Scientist: The surface our binder covers spans strands, helices and loops of a chemotaxis signal transduction protein from Chamaesiphon, and mixes nonpolar side chains with charged ones.

The target is: MVANTLSNKWLESTQQVTPKIELIVFDIGEVSFGIPITKINRVISSIFIGEDFSLTQDVEILDLHHRLSGVSLSTPNAIVIFTGERQQLFGIPIDSVPTIVCVPLDRVRTLPYELRHNSSIGIASHVAVVSDSERDLTVFILAV

The starting 72-residue minibinder is: GLLYRIFKKYKKKWFRDVKKELLKYKTKKKKFLVNFFIEVLQVMAKHVESDDDVKYLFEIADEMIKKVKKPN

The predicted pose of the binder on its target:
């Protein structure tokens, strides 16, 4: 006999999937940053052929390395392009290989106002500590 | 909770100790990393309001200390 329909509906309503967010994670210097994968337009591998970052699209470059360290990357390995507010495209030059990291939402914390409006890190809005069998890292989350 | 009440009493000492540990590894190469971590922890400690906040702050600080200890 099939279990009654009410009992099955109760089980489904009580077996909640932990809400999660998937991030593209990359390092700038030794600081890890993440962008929600739903905000990613594309990742462009090295653009040294042609030797400029001027793309055919209107992409605003966010030179995060310069903001954090005072100097720009001389030879970035890739540009991470994401959609910000008002459909504005932003590109972040990076010197690492981005990865995908899945983070439970209950591990995500809003950064205090002072950090969100600090010139050094004022583009990050949230932070998460990700601990799993493969890595243990603090990720500063952009474009939320 | 109890953890938050303890942290509130000892917050200044806790931050001083963590900062001292991070500064041990402030080489020329890691100057921006260490300074960035110190600023983040200082501000986050000011905004702790619960046992859960304290636990999460400790997780972040522990990971940051591990990161600055890694050889390059």
């Amino acid at each position: 006999m099939v279990a009654n329909t009410l009992s099955n509906k109760w089980l489904e309503s009580t077996q909640q999937v932990t809400p999660k967010i998937e991030l593209i994670v990359f390092d700038i210097g030794e600081v890890s940053f993440g962008i929600p994968i739903t905000k990613i337009n594309r990742v462009i591998s090295s653009i040294f052929i042609g030797e400029d970052f001027s793309l055919t699209q209107d992409v605003e470059i966010l030179d995060l390395h310069h903001r954090l360290s005072g100097v720009s990357l001389s030879t970035p390995n890739a540009i991470v392009i994401f959609t910000g507010e008002r459909q504005q495209l932003f590109g972040i030059p990076i010197d690492s290989v981005p990865t995908i990291v899945c983070v439970p939402l209950d591990r995500v914390r809003t950064l205090p106002y002072e950090l969100r409006h600090n010139s050094s890190i004022g583009i990050a809005s949230h932070v998460a500590v990700v601990s799993d069998s493969e890595r243990d890292l603090t990720v500063f989350i952009l474009a939320v | 909770g109890l953890l938050y009440r303890i942290f509130k009493k000892y917050k200044k000492k806790w931050f001083r100790d963590v900062k001292k540990e991070l500064l041990k590894y402030k080489t020329k190469k890691k100057k921006f990393l260490v300074n960035f971590f110190i600023e983040v922890l200082q501000v986050m400690a000011k905004h702790v309001e619960s046992d859960d906040d304290v636990k999460y702050l400790f997780e972040i600080a522990d990971e940051m200390i591990k990161k600055v200890k890694k050889p390059n």

Colleague: The binder meets that surface with its second and third helices. All structures and effects we discuss are a model's predictions, plausible but unverified by experiment.

Scientist: Take V to E at position 43, in helix 2, where valine rests against target P112, E114 and L115. Is that variant a stronger binder?

Colleague: No, it's predicted to be far weaker. No reliable bound arrangement emerges, probably because glutamate puts charge against nonpolar residues and repels target E114.

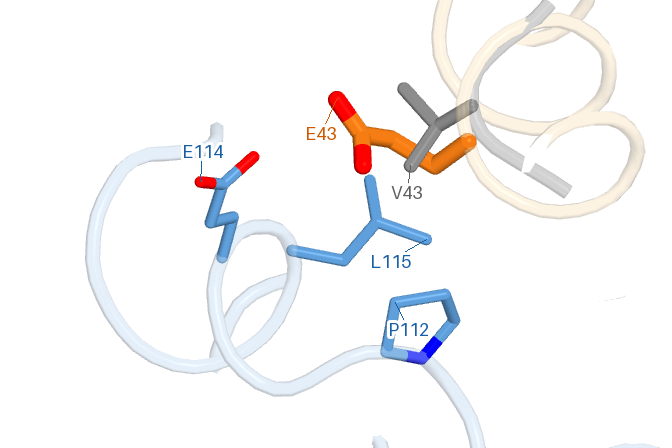
V to E at position 43, with the old side chain gray, the new one orange, and target P112, E114 and L115 blue. Only one of the repeated predictions is pictured each time, with dashes for its possible hydrogen bonds; the text follows the consensus of the predictions, so the two can differ.

Scientist: In helix 3, Y56 lies against target R107, R109, A128 and V129, hydrogen bonding to the backbone of R107 and V129. Which way does Y to E at position 56 shift affinity?

Colleague: Downward; predicted affinity drops sharply. The binder's placement becomes uncertain, and glutamate presumably cannot replace the ring's broad contact.

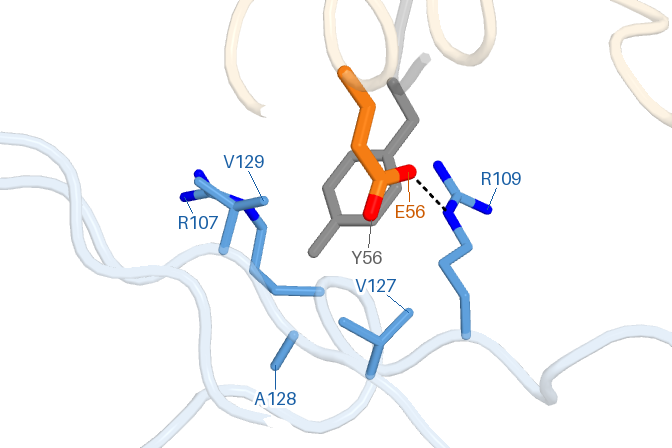
Y to E at position 56, beside target R107, R109 and V129.

Scientist: Binder K67 touches target E30 and hydrogen bonds to its backbone. Does K to Y at position 67 weaken or strengthen the grip?

Colleague: It greatly weakens the modelled grip, leaving no dependable pose. A bulky, neutral ring may suit this acidic spot less than a flexible, positive lysine.

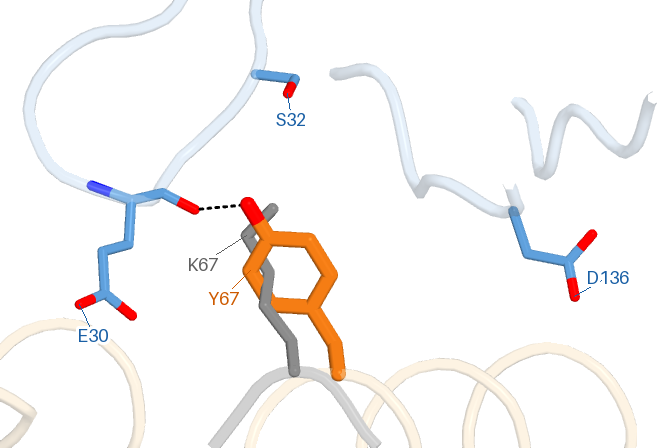
K to Y at position 67, with target E30, S32 and D136.

Scientist: Binder I60, in helix 3, sits against target V129. Does I to L at position 60 make a stronger binder?

Colleague: Yes, it's predicted to be stronger, and becomes the current lead. Leucine still meets target V129, while binder Y56 gains a hydrogen bond to target V127's backbone and loses contact with A128. Moving the side chain's branch may let the helix settle better.

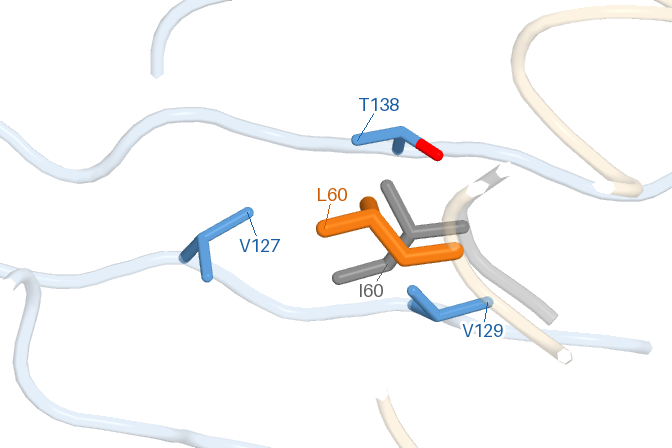
I to L at position 60, facing target V127, V129 and T138.

Scientist: In that lead, F32 covers target G29, L68 and S69. Predict the direction for F to N at position 32.

Colleague: Affinity likely falls steeply. The complex is no longer well defined, suggesting that small, polar asparagine cannot supply the ring's nonpolar packing.

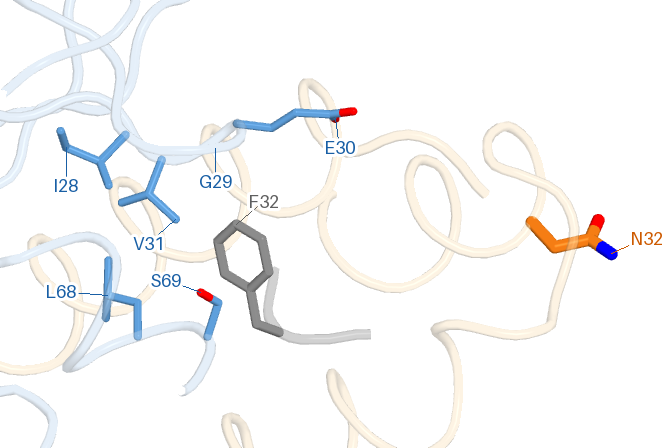
F to N at position 32, laid onto the earlier design's pose, near target G29, L68 and S69.

Scientist: Binder E63 now leans on target V129 and D136. What does E to S at position 63 do to the grip?

Colleague: It strengthens the predicted grip, so the change carries forward. Serine hydrogen bonds to target D136 and T138, and removing a negative charge beside D136 probably relieves repulsion.

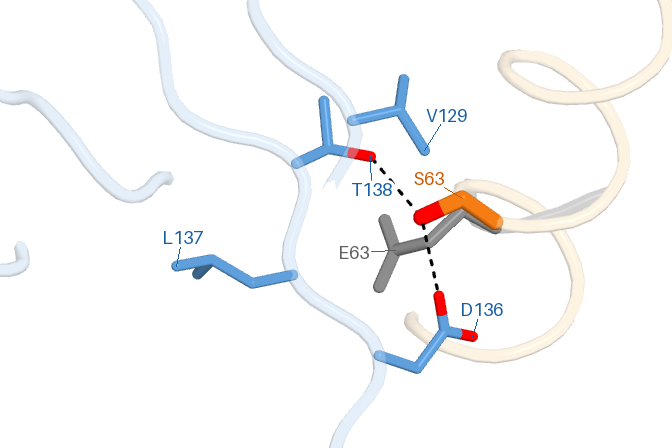
E to S at position 63, near target V129, D136 and T138.

Scientist: On helix 2, F36 contacts target V31 and F140. Is binding stronger with F to I at position 36?

Colleague: Yes, in the model, making this the current lead. Isoleucine meets target L68 and I121, while binder F37 reaches target F140. The smaller side chain may let its neighbour fit more closely.

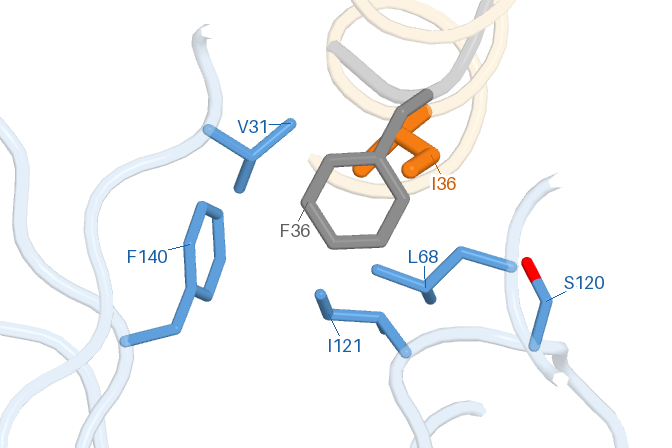
F to I at position 36, among target V31, L68, I121 and F140.

Scientist: Binder K66 forms a salt bridge with target D136. Where does affinity go with K to M at position 66?

Colleague: In neither direction; it's likely about unchanged, and lysine stays. Methionine only grazes target D136, so the bridge seems to add little, perhaps because water competes for both charges.

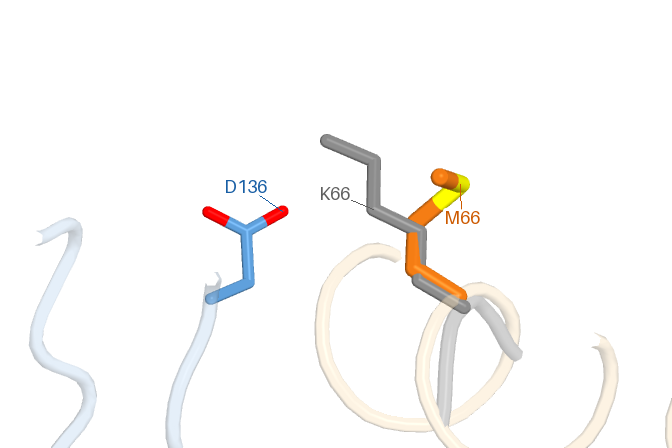
K to M at position 66, beside target D136.

Scientist: Binder Y56 now bonds to the target backbone at R107, V127 and V129, and rests on R107, R109 and V129. Does Y to Q at position 56 tighten or loosen the hold?

Colleague: The computed hold is far looser. Glutamine keeps only the contact with target R109. Binder L60 and S63 pick up contacts, but apparently cannot offset the lost ring and backbone bonds.

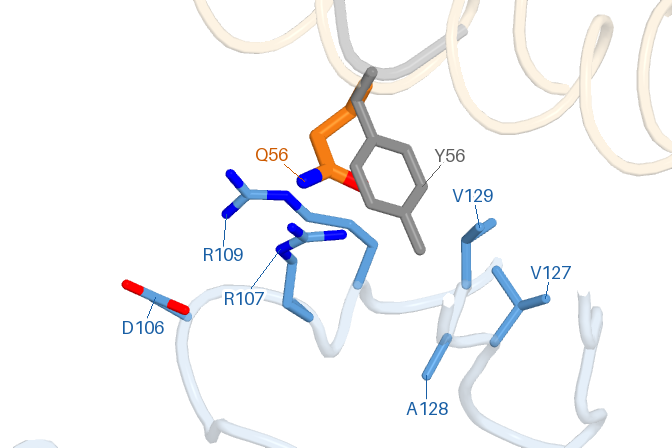
Y to Q at position 56, with target R107, R109, V127 and V129.

Scientist: Consider L to W at position 60, where leucine touches target V129. Is this variant stronger?

Colleague: No, it's expected to be much weaker. Tryptophan reaches target V127, V129 and T138, hydrogen bonding to T138. However, binder S63 loses its own bond to that threonine, binder M44 leaves target V127, and binder F37 shifts from target F140 to T138. The large ring probably crowds its neighbours.

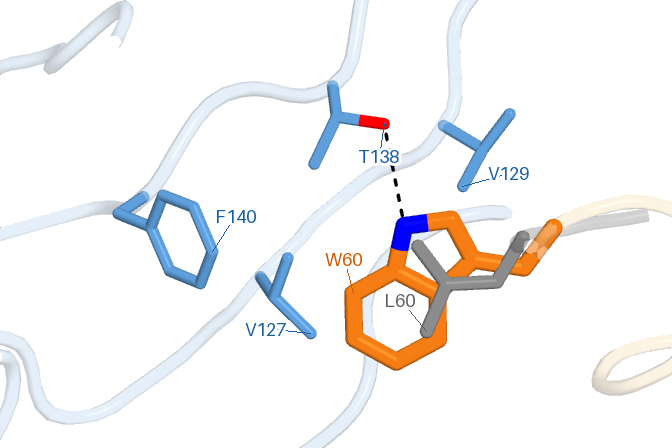
L to W at position 60, among target V127, V129, T138 and F140.

Scientist: Binder M64 only brushes target T138 and F140. Which way does M to R at position 64 move affinity?

Colleague: Far downward, by prediction. Arginine lies against target T138, and binder E39 reaches target S119. Those contacts don't explain the drop, though partly burying a charge near target F140 might.

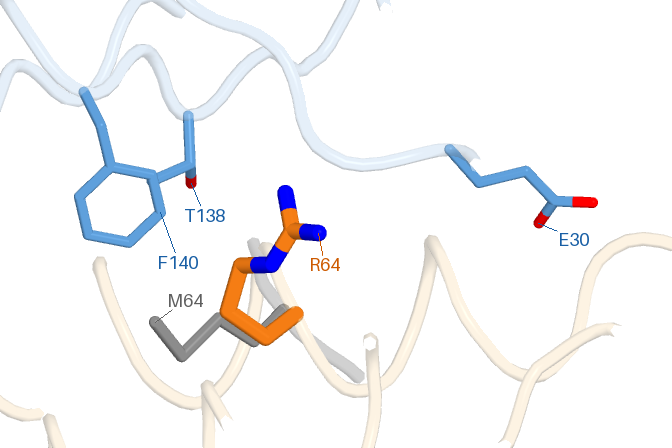
M to R at position 64, near target E30, T138 and F140.

Scientist: Binder D52 makes a salt bridge with target R109. Does D to N at position 52 weaken or strengthen the grip?

Colleague: Neither; the modelled grip is essentially unchanged, and aspartate stays. Neutral asparagine hardly reaches target R109, so this bridge looks dispensable.

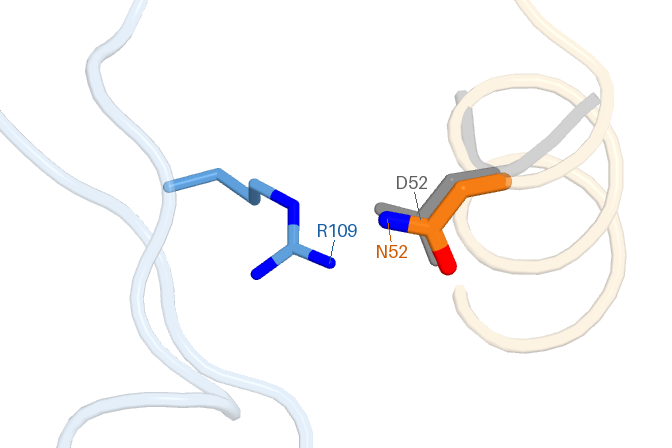
D to N at position 52, beside target R109.

Scientist: In helix 2, L33 presses on target E30 and V31. Does L to A at position 33 give a stronger binder?

Colleague: Yes, predicted binding improves, and this becomes the current lead. Alanine keeps the contact with target E30. Binder F37 moves from target F140 to V31, and binder M64 settles against target F140. Trimming the leucine plausibly makes room for that repacking.

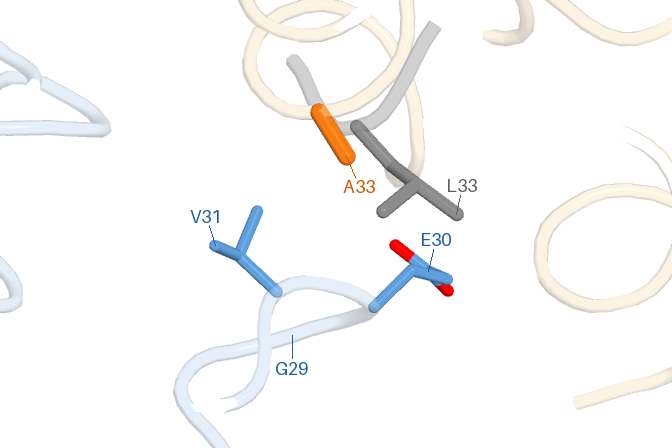
L to A at position 33, facing target G29, E30 and V31.

Scientist: Predict the shift for Y to W at position 56. Tyrosine still holds the target backbone at R107, V127 and V129, and lies against R109.

Colleague: Affinity likely stays about level, so tyrosine remains. Tryptophan bonds only to target R107's backbone, but covers R107, R109, V127 and V129. The salt bridge to target R109 passes from binder D52 to D53. Broader aromatic packing may compensate for the lost hydrogen bonds.

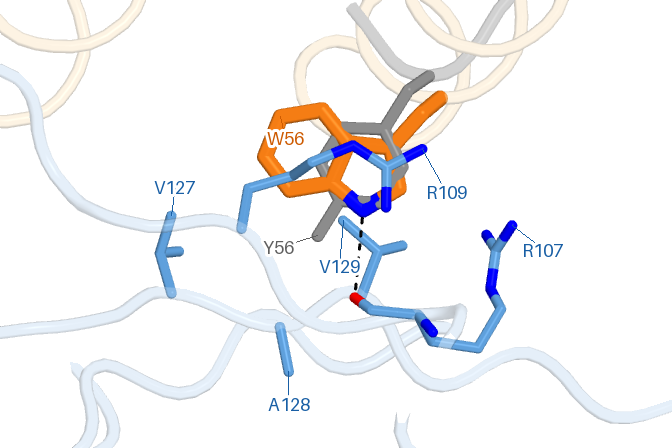
Y to W at position 56, against target R107, R109, V127 and V129.

Scientist: D to R at position 52 reverses the charge paired with target R109. How does the grip respond?

Colleague: It's predicted to be much the same, and the current lead stands. Arginine sits close to the similarly positive target R109. Perhaps surrounding water screens the charges, which would also fit the asparagine result.

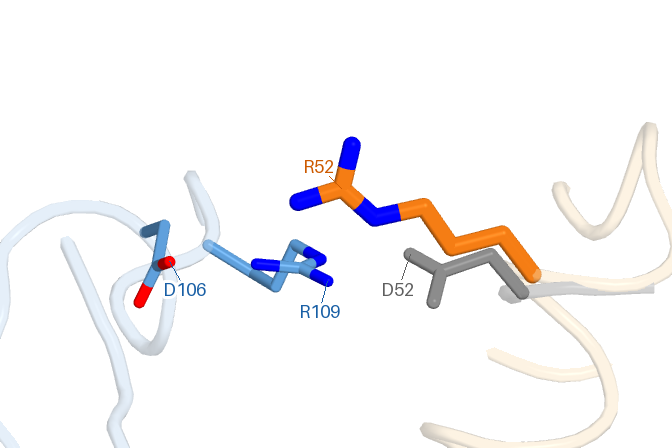
D to R at position 52, near target D106 and R109.

Scientist: Binder I36 nestles against target L68 and I121. Is the variant with I to L at position 36 stronger?

Colleague: No, it's expected to bind about as well, so isoleucine stays. Leucine keeps target I121 and trades L68 for V31, while binder M44 loses target V127. Either medium-sized nonpolar side chain seems to fit.

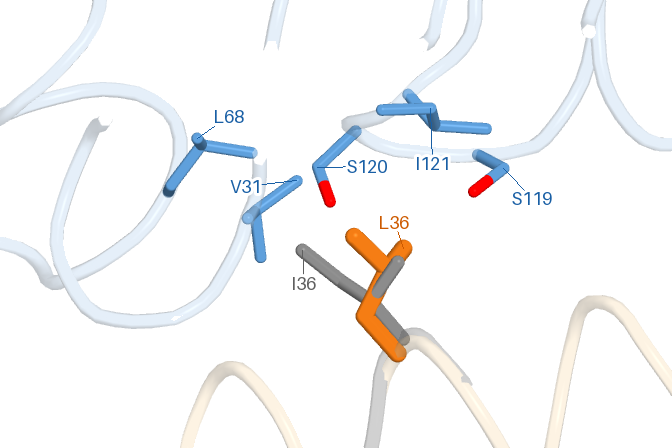
I to L at position 36, among target V31, L68 and I121.

Scientist: Which design comes out best overall?

Colleague: The one combining L to A at position 33, F to I at position 36, I to L at position 60 and E to S at position 63. It's predicted to bind far better than the start, with a confidently modelled interface.

Its sequence is: GLLYRIFKKYKKKWFRDVKKELLKYKTKKKKFAVNIFIEVLQVMAKHVESDDDVKYLFELADSMIKKVKKPN

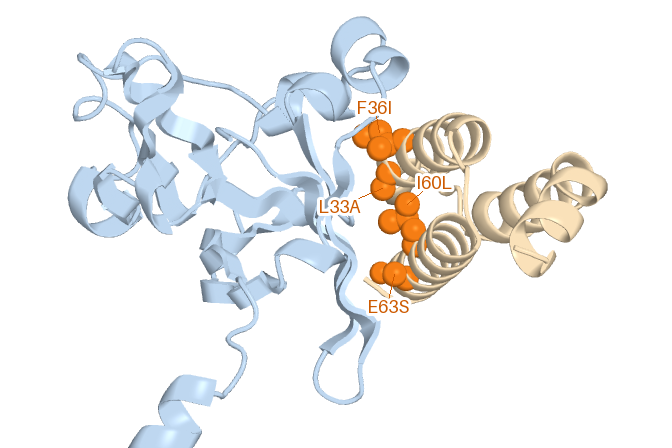
The final complex, with the target pale blue, the binder pale orange, and side chains that differ from the start as orange spheres.

Scientist: What does this target want from a binder?

Colleague: The predictions favor an aromatic ring at binder position 56, either tyrosine or tryptophan, lying against target R107, R109 and V129 and bonding to the backbone. They favor keeping binder F32 on target L68, binder V43 on target P112 and L115, binder M64 by target F140, and binder K67 near the acidic target D27 and E30, though each of those rests on a single substitution.

Fit appears to matter more than bulk. On the binder, that means alanine at 33, isoleucine or leucine at 36, leucine at 60, and a small hydrogen-bonding serine at 63. The salt bridges from positions 52 and 66 look optional. The predictions argue against charge at 43 or 64, polar replacements for the rings at 32 or 56, and large rings at 60 or 67.